Researcher: The target is a bacterial AMP-binding protein, possibly just one domain: SSDLYASRLAAHLAARGVTNESIVGVLSERSPDMLIAVLAVLKAGGAYLPLDPAYPKERLSYMLKDSGASLLLTQPGCSAPNFSGETLEVDMTSLASEKAENQ

The starting binder is a nanobody, numbered sequentially along its chain: QVQLVESGGGLVQAGGSLRLSCAASGSTFIFLGMGWYRQAPGKQRELVAVILPGGRIAYADSVEGRSTISSDNAKNTVYLQLSSLKPEDTAVYYCNAQARDRSGATIIGKYWGQGTQVTVSS

Predicted starting complex, target first:
């Protein structure tokens, strides 16, 4: 389910240090994968910053810096802006195929 | 700055229903999401339900089919109707809002209410 995928991604975000004080950029076109990414950020306790890929790269970089985002989630095929924090490409197919060893 | 006020919690028997309300007030802001989290004793806080921009709604699997989140945008109020309540639904329920300042470009605020206790007896 979408909730299961969001929970798995949230665990990955938590492992990368996302907490209640974290802001996570979400750079994605509108899609079911974007919704899963947003839910994962919320489940990890962070706040999400929506980023439209149609914006100029300089504007996206400014928004990330000005917000204090520590992590950027991107969709495959989206060109990431310059960002001093960690960028993680989100591939829902990869998350769906992971082992459930900790369940 | 956003202030959130919850109401509607209480003690209810298993199988019962409660409606939680959360009213938002404060400075000019743009909501990026409003919803509910809960925290049972000894457990981590978990997402229950959220309304996102464009009216998109998501529920945690544990409450799907037994809860309905809705909003009255004119009053900046979000409601959570809980039904078929179980003892494991016992928790403090927190209203949460994500918002950015209408005048600011990228400042993201995350705001919490003080919580309302829901206790479900068997």
């Amino acid at each position: 389910s979408s909730d299961l995928y969001a929970s798995r991604l949230a665990a990955h975000l938590a492992a990368r240090g996302v907490t209640n004080e974290s802001i996570v950029g979400v750079l994605s076109e509108r899609s079911p994968d974007m919704l899963i990414a947003v839910l994962a950020v919320l489940k990890a306790g962070g706040a999400y910053l929506p980023l439209d890929p149609a914006y100029p790269k300089e504007r996206l970089s400014y928004m990330l810096k000005d917000s204090g985002a520590s992590l950027l989630l991107t969709q495959p095929g989206c060109s990431a802006p310059n960002f001093s924090g960690e960028t993680l490409e989100v591939d829902m197919t990869s998350l769906a195929s992971e082992k459930a060893e900790n369940q | 700055q956003v202030q959130l006020v919850e109401s509607g919690g209480g003690l209810v028997q298993a199988g019962g229903s409660l409606r939680l309300s959360c009213a938002a007030s404060g400075s000019t802001f743009i909501f990026l999401g409003m919803g509910w989290y809960r925290q049972a004793p000894g457990k981590q806080r978990e997402l229950v339900a959220v309304i996102l921009p464009g009216g998109r709604i998501a529920y945690a699997d544990s409450v799907e089919g037994r809860s309905t989140i809705s909003s009255d945008n004119a009053k900046n109020t979000v409601y959570l109707q809980l039904s078929s309540l179980k003892p494991e639904d016992t928790a403090v329920y927190y209203c949460n809002a994500q918002a950015r300042d209408r005048s600011g470009a990228t400042i993201i605020g995350k705001y919490w209410g003080q919580g309302t206790q829901v206790t479900v007896s068997s």

How does it sit?

Modeller: All structures and effects on binding here are computed, not measured. Binder L32 in CDR1 and Q98 in CDR3 hydrogen-bond to a target strand at Y48. Further along CDR3, T106, I108 and K110 meet target D66, L49 and G45 respectively. CDR2 residues V50, L52 and A58 lie against the target helix bearing V38, L39 and L42. In the framework, L47 touches target K43, and D61 hydrogen-bonds to target S1 and D3. Each round is compared with the best design so far, the reference.

Researcher: What about L32V+P53K+A105S? L32 lies against target Y48 and P50, while P53 grazes target Y48 and A105 grazes target D66.

Modeller: The combination is predicted to be harmful. V32 keeps leucine's contacts, but K53 finds no steady partner. Despite gains elsewhere, the binder loses contacts at target L42 and K43, which may explain the decline.

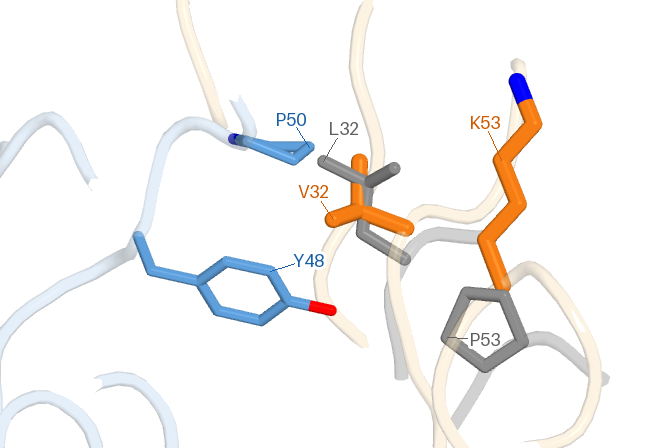
L32V and P53K near target Y48 and P50, with old side chains gray, new ones orange and target residues blue. Only one of the repeated predictions is pictured each time, with dashes for its possible hydrogen bonds; the text counts only contacts that most of the models share.

Researcher: And L52T+Q98N+T106P? These positions touch target V38, the A47–Y48 strand, and M63, D66 and S67, respectively.

Modeller: This is predicted to be very harmful, leaving no reliable pose. Proline lacks threonine's hydroxyl and constrains the backbone, so it may disturb the hold on target D66.

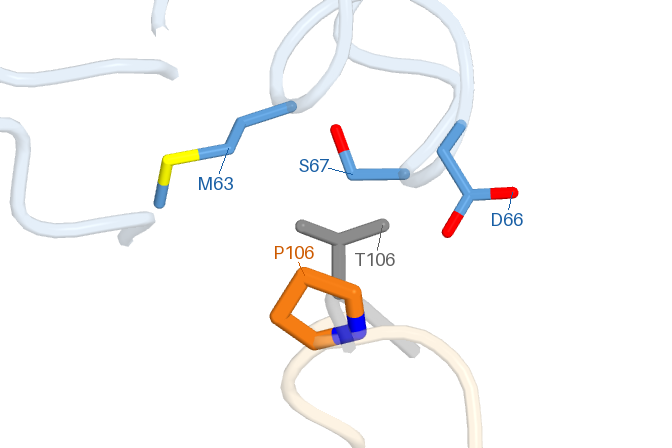
T106P laid onto the reference pose, beside target M63, D66 and S67.

Researcher: Next is L32F+Y59I+I107V. L32 meets target Y48 and P50; Y59 and I107 only brush target D3 and D66.

Modeller: Together they are predicted to be harmful. V107 reaches target L49, but I59 has no steady contact, and F32 loses target P50 and the backbone hydrogen bond to Y48. A looser grip on the strand could be responsible.

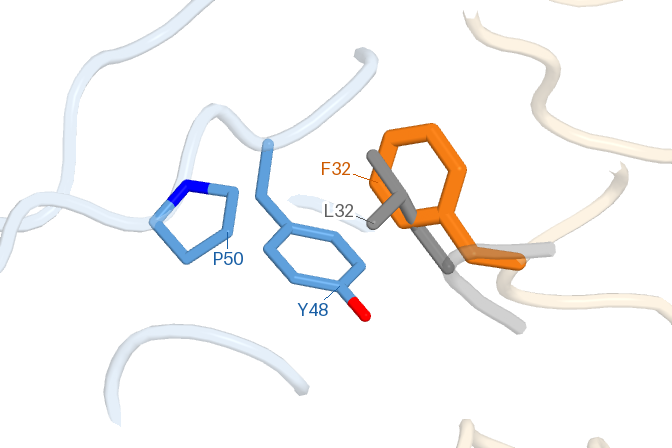
L32F beside target Y48 and P50.

Researcher: What of L52T+Q98N+T106P+I108V? The added position, I108, rests on target I23 and L49.

Modeller: Again the predicted effect is very harmful, with no dependable pose. Shortening isoleucine to valine does not rescue the other three replacements.

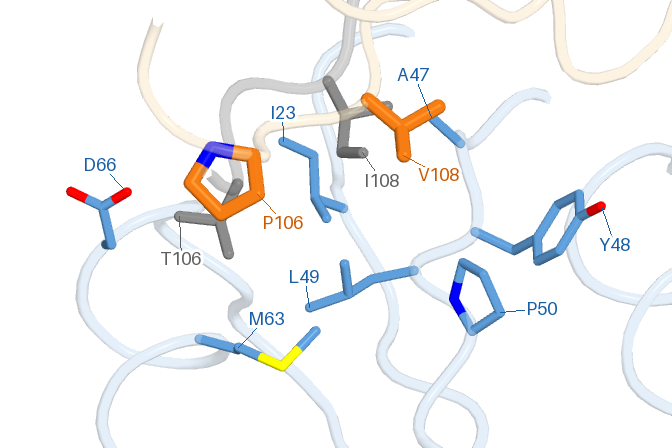
T106P and I108V laid onto the reference pose, near target I23, L49, M63 and D66.

Researcher: How about L52I+P53E+Y59F+K110G? L52 touches target V38, P53 and Y59 make glancing contacts, and K110 hydrogen-bonds to target G45's backbone.

Modeller: The set is predicted to be harmful. I52 contacts target L39 instead, and G110 has no side chain to reach target G45. Binder D61 also loses its hydrogen bonds. These missing polar anchors probably matter.

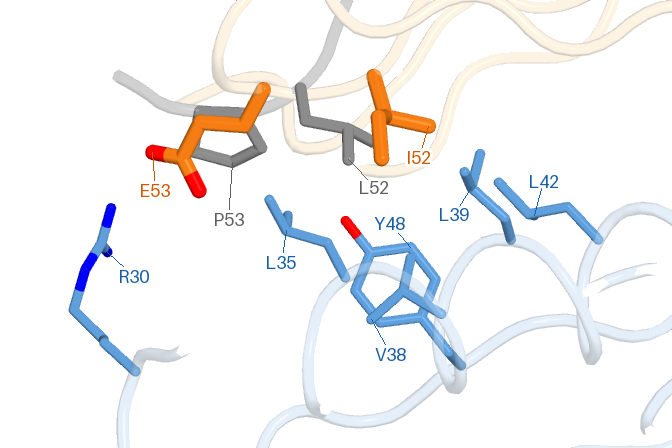
L52I and P53E near target R30, V38, L39 and Y48.

Researcher: Consider L32K+L52T+Q98N, at positions that hold target Y48 and V38.

Modeller: It is predicted to be severely harmful, and no convincing pose emerges. The collapse therefore does not require proline at 106. Exchanging two leucines for more polar residues may strip away needed hydrophobic contact.

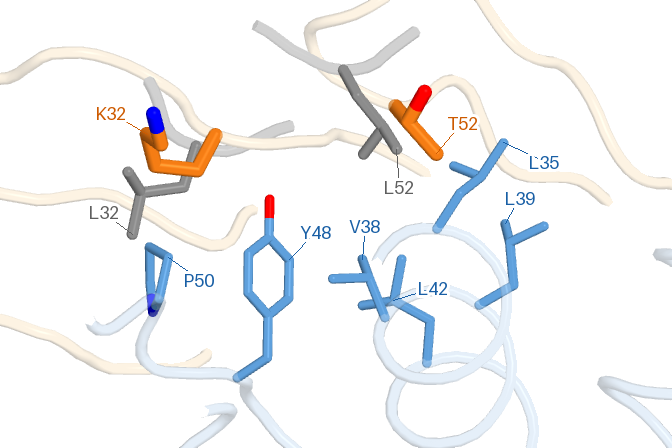
L52T and L32K with target V38, L42, Y48 and P50.

Researcher: And F31I+L52T+Q98N+T106P? F31 has no steady partner, while the others meet target V38, Y48 and D66.

Modeller: This too is predicted to be very harmful, without a trustworthy pose. The other three already fared this badly together, so we learn little about F31I.

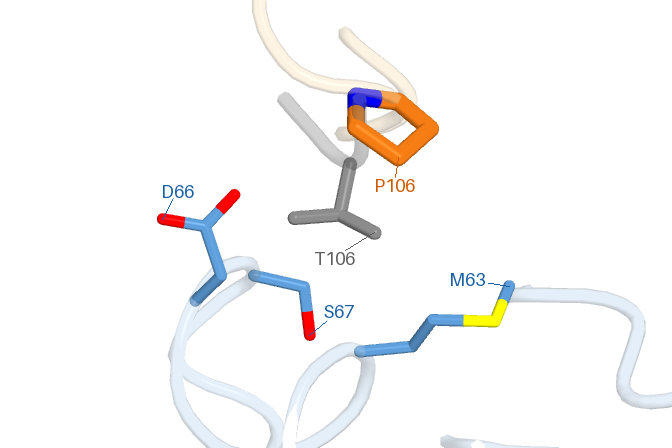
T106P laid onto the reference pose, facing target M63, D66 and S67.

Researcher: What happens with L52R+Y59R+I107F? L52 sits on target V38; the other two skim target D3 and D66.

Modeller: These are predicted to be highly harmful, and the pose becomes uncertain. A charged arginine plausibly suits the hydrophobic patch at target V38 poorly, though its effect is not isolated.

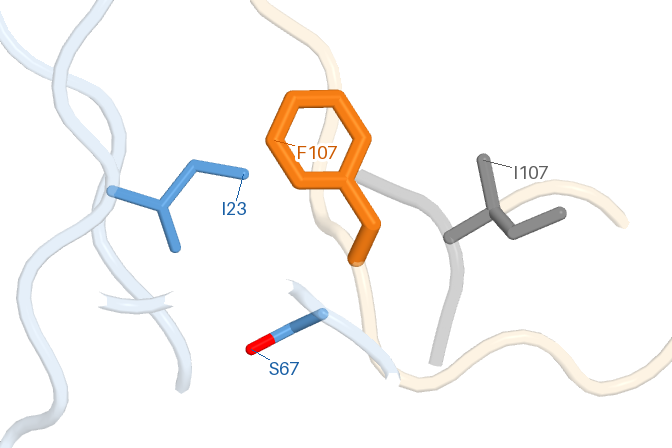
I107F laid onto the reference pose, near target I23 and S67.

Researcher: Take L32K+G33S+Q98N. L32 and Q98 both bond to target Y48, and G33 has no steady contact.

Modeller: The result is predicted to be very harmful. The pose shifts: K32 keeps its backbone bond but loses target P50, S33 grazes target L42 and Y48, and N98 loses glutamine's hydrogen bond. Binder L52 and D61 also lose contacts, suggesting the disturbance spreads across the interface.

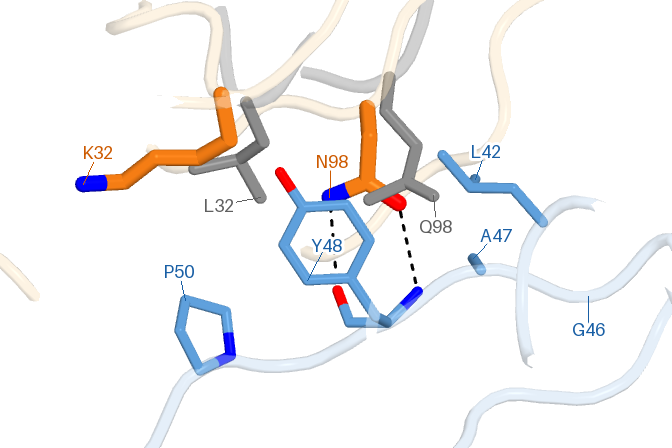
Q98N and L32K near target L42, A47, Y48 and P50.

Researcher: What about T28N+R56M+Q98N+G104R? T28 and G104 have no steady partners, R56 brushes target L35, and Q98 holds target A47 and Y48.

Modeller: This combination is predicted to be helpful and becomes the reference, with all four replacements carried forward. M56 settles against target R30 and L35, and R104 forms a salt bridge with target D66. N28 stays clear, and N98 makes only light contact. Hydrophobic packing and charge pairing are the likely gains. Q98N is evidently tolerable in this company.

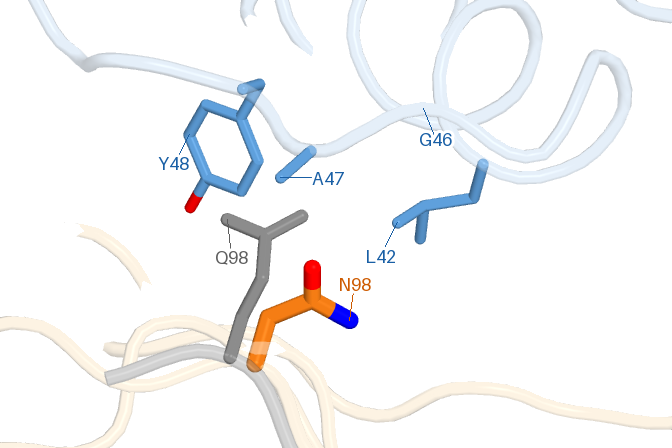
Q98N beside target L42, G46, A47 and Y48.

Researcher: From there, L32F+G54F+K110R? L32 meets target Y48 and P50, G54 grazes target R30, and K110 bonds to target G45's backbone.

Modeller: These are predicted to be helpful, and all three enter the new reference. F32 now keeps both the backbone bond and the contact with target P50, unlike earlier. F54 lies against target R30. R110 hydrogen-bonds to the backbone of target L42, G45 and G46. Arginine's broad head can serve several carbonyls at once, which probably suits this helix end, although the credit cannot be divided.

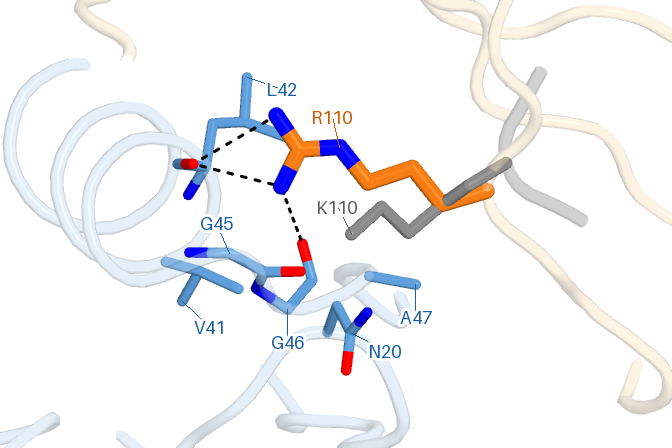
K110R beside target L42, G45, G46 and A47.

Researcher: Then L52M+T106S+R110N? L52 touches target V38 and Y48, T106 meets target M63, D66 and S67, and R110 holds the target's helix end.

Modeller: The predicted effect is very harmful. M52 spreads along the target helix, and S106 still bonds to target D66. But N110 bonds to target N20 and G45, giving up L42 and G46, and binder D61 loses its hydrogen bonds. Extra packing apparently cannot offset these losses.

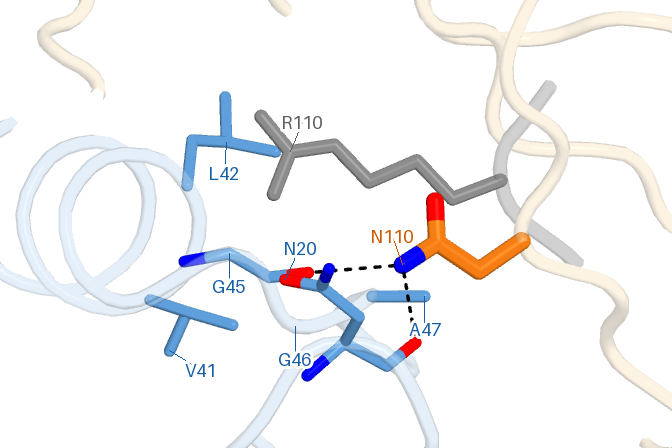
R110N near target N20, L42, G45 and G46.

Researcher: How does F32N+T106F+I108V+R110K fare? The old residues meet the target at Y48 and P50, around D66, at L49, and at the helix end, respectively.

Modeller: It is predicted to be harmful. F106 and V108 find additional packing, but N32 loses target P50, F106 has no hydroxyl for target D66, and K110 bonds only to target G45. The thinner hydrogen-bond network is one likely cause.

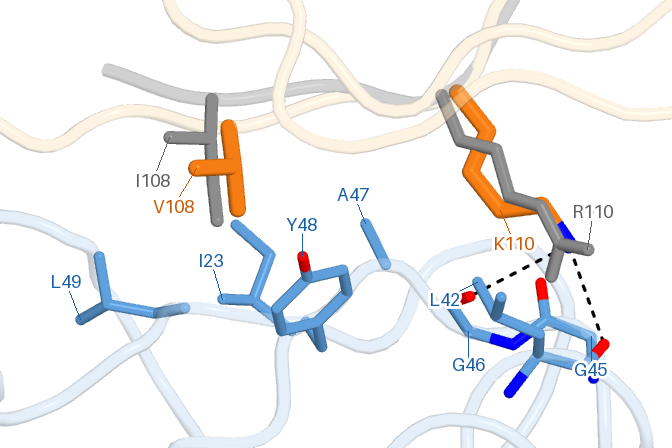
R110K and I108V near target I23, G45, A47 and L49.

Researcher: And F32H+F54I+R110H? F32 covers target Y48 and P50, F54 touches target R30, and R110 bonds to target L42, G45 and G46.

Modeller: Together they are predicted to be strongly harmful. I54 still meets target R30, but H32 stops packing against target Y48, despite keeping the backbone bond. H110 bonds only to target G46, presumably lacking arginine's reach.

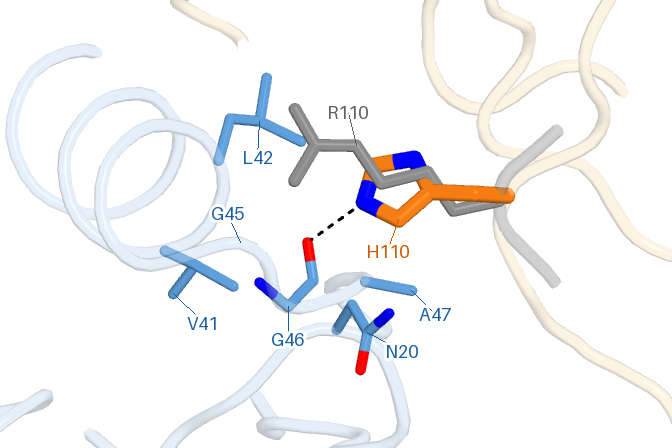
R110H beside target L42, G45, G46 and A47.

Researcher: What of F32V+T106H+I108S+R110K? Those positions contact target Y48 and P50, the D66 helix, L49, and the G45 loop.

Modeller: This is predicted to be very harmful. V32 loses target P50, H106 bonds to target D66 but leaves M63, and K110 again bonds only to target G45. S108 has no steady contact, so leaving hydrophobic target L49 uncovered may add to the cost.

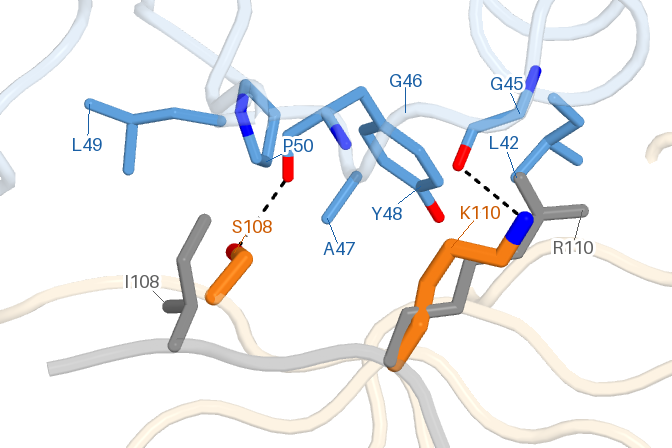
R110K and I108S near target G45, G46, A47 and L49.

Researcher: How about F32M+F54W+Y59D? F32 lies on target Y48 and P50, F54 on target R30, and Y59 grazes target D3.

Modeller: They are predicted to be harmful. M32 keeps the same partners and W54 adds target M34, so the contacts do not readily explain it. D59 does put a negative charge near target D3, which might repel.

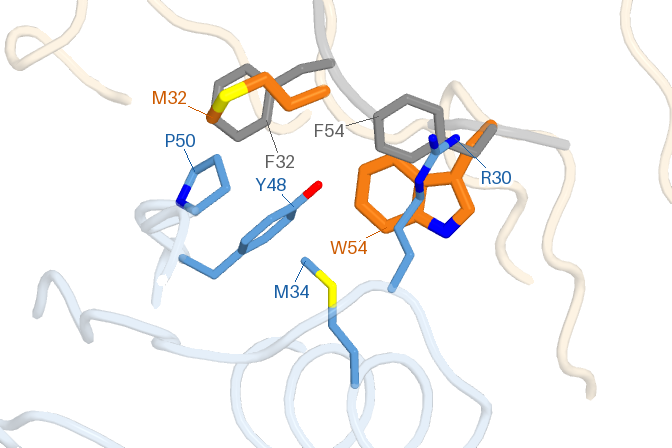
F32M and F54W with target R30, M34, Y48 and P50.

Researcher: And L52M+F54L+T106S+R110L? The old residues touch target V38 and Y48, R30, the D66 helix, and the backbone around G45.

Modeller: That set is predicted to be severely harmful. M52 trades target Y48 for L35, L54 stays on target R30, and S106 hardly reaches target D66. L110 still packs, but its side chain cannot donate hydrogen bonds, suggesting that filling this site is not enough.

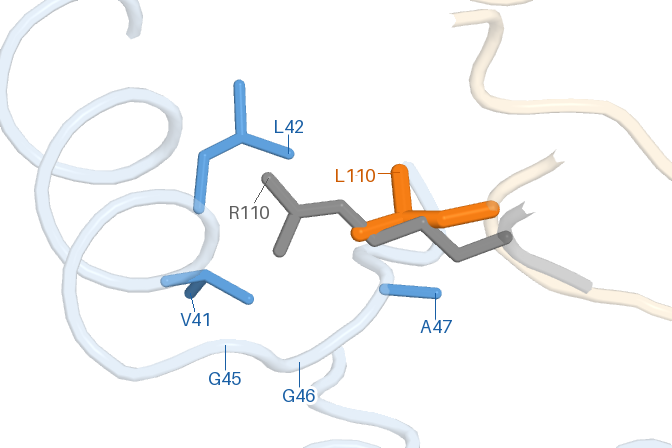
R110L beside target L42, G45, G46 and A47.

Researcher: Which design is best overall?

Modeller: The one carrying T28N+L32F+G54F+R56M+Q98N+G104R+K110R. It is predicted to bind far better than the start, with a confidently modelled interface: QVQLVESGGGLVQAGGSLRLSCAASGSNFIFFGMGWYRQAPGKQRELVAVILPFGMIAYADSVEGRSTISSDNAKNTVYLQLSSLKPEDTAVYYCNANARDRSRATIIGRYWGQGTQVTVSS

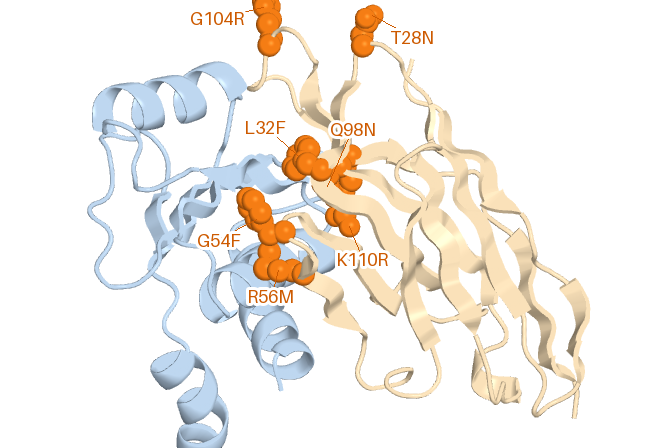
The final complex, with the target pale blue, the binder pale orange and side chains that differ from the start as orange spheres.

Researcher: What does this target want from a binder?

Modeller: The predictions favor hydrophobic cover held in place by hydrogen bonds. On the binder, that means phenylalanine at 32 over target Y48 and P50, leucine at 52 against target V38, and isoleucine at 108 on target L49. F54 and M56 extend the cover to target R30, M34 and L35. The polar anchors are R110 at the target backbone of L42, G45 and G46, T106 at target D66, and D61 at the target's N-terminus. Binder R104's salt bridge is less certain, since it is not among the final design's main contacts.

The predictions disfavor polar or charged residues at binder positions 32, 52 and 108, shorter side chains at 110, and trading hydrogen bonds for extra packing. Because replacements always came in groups, each of these preferences remains an inference.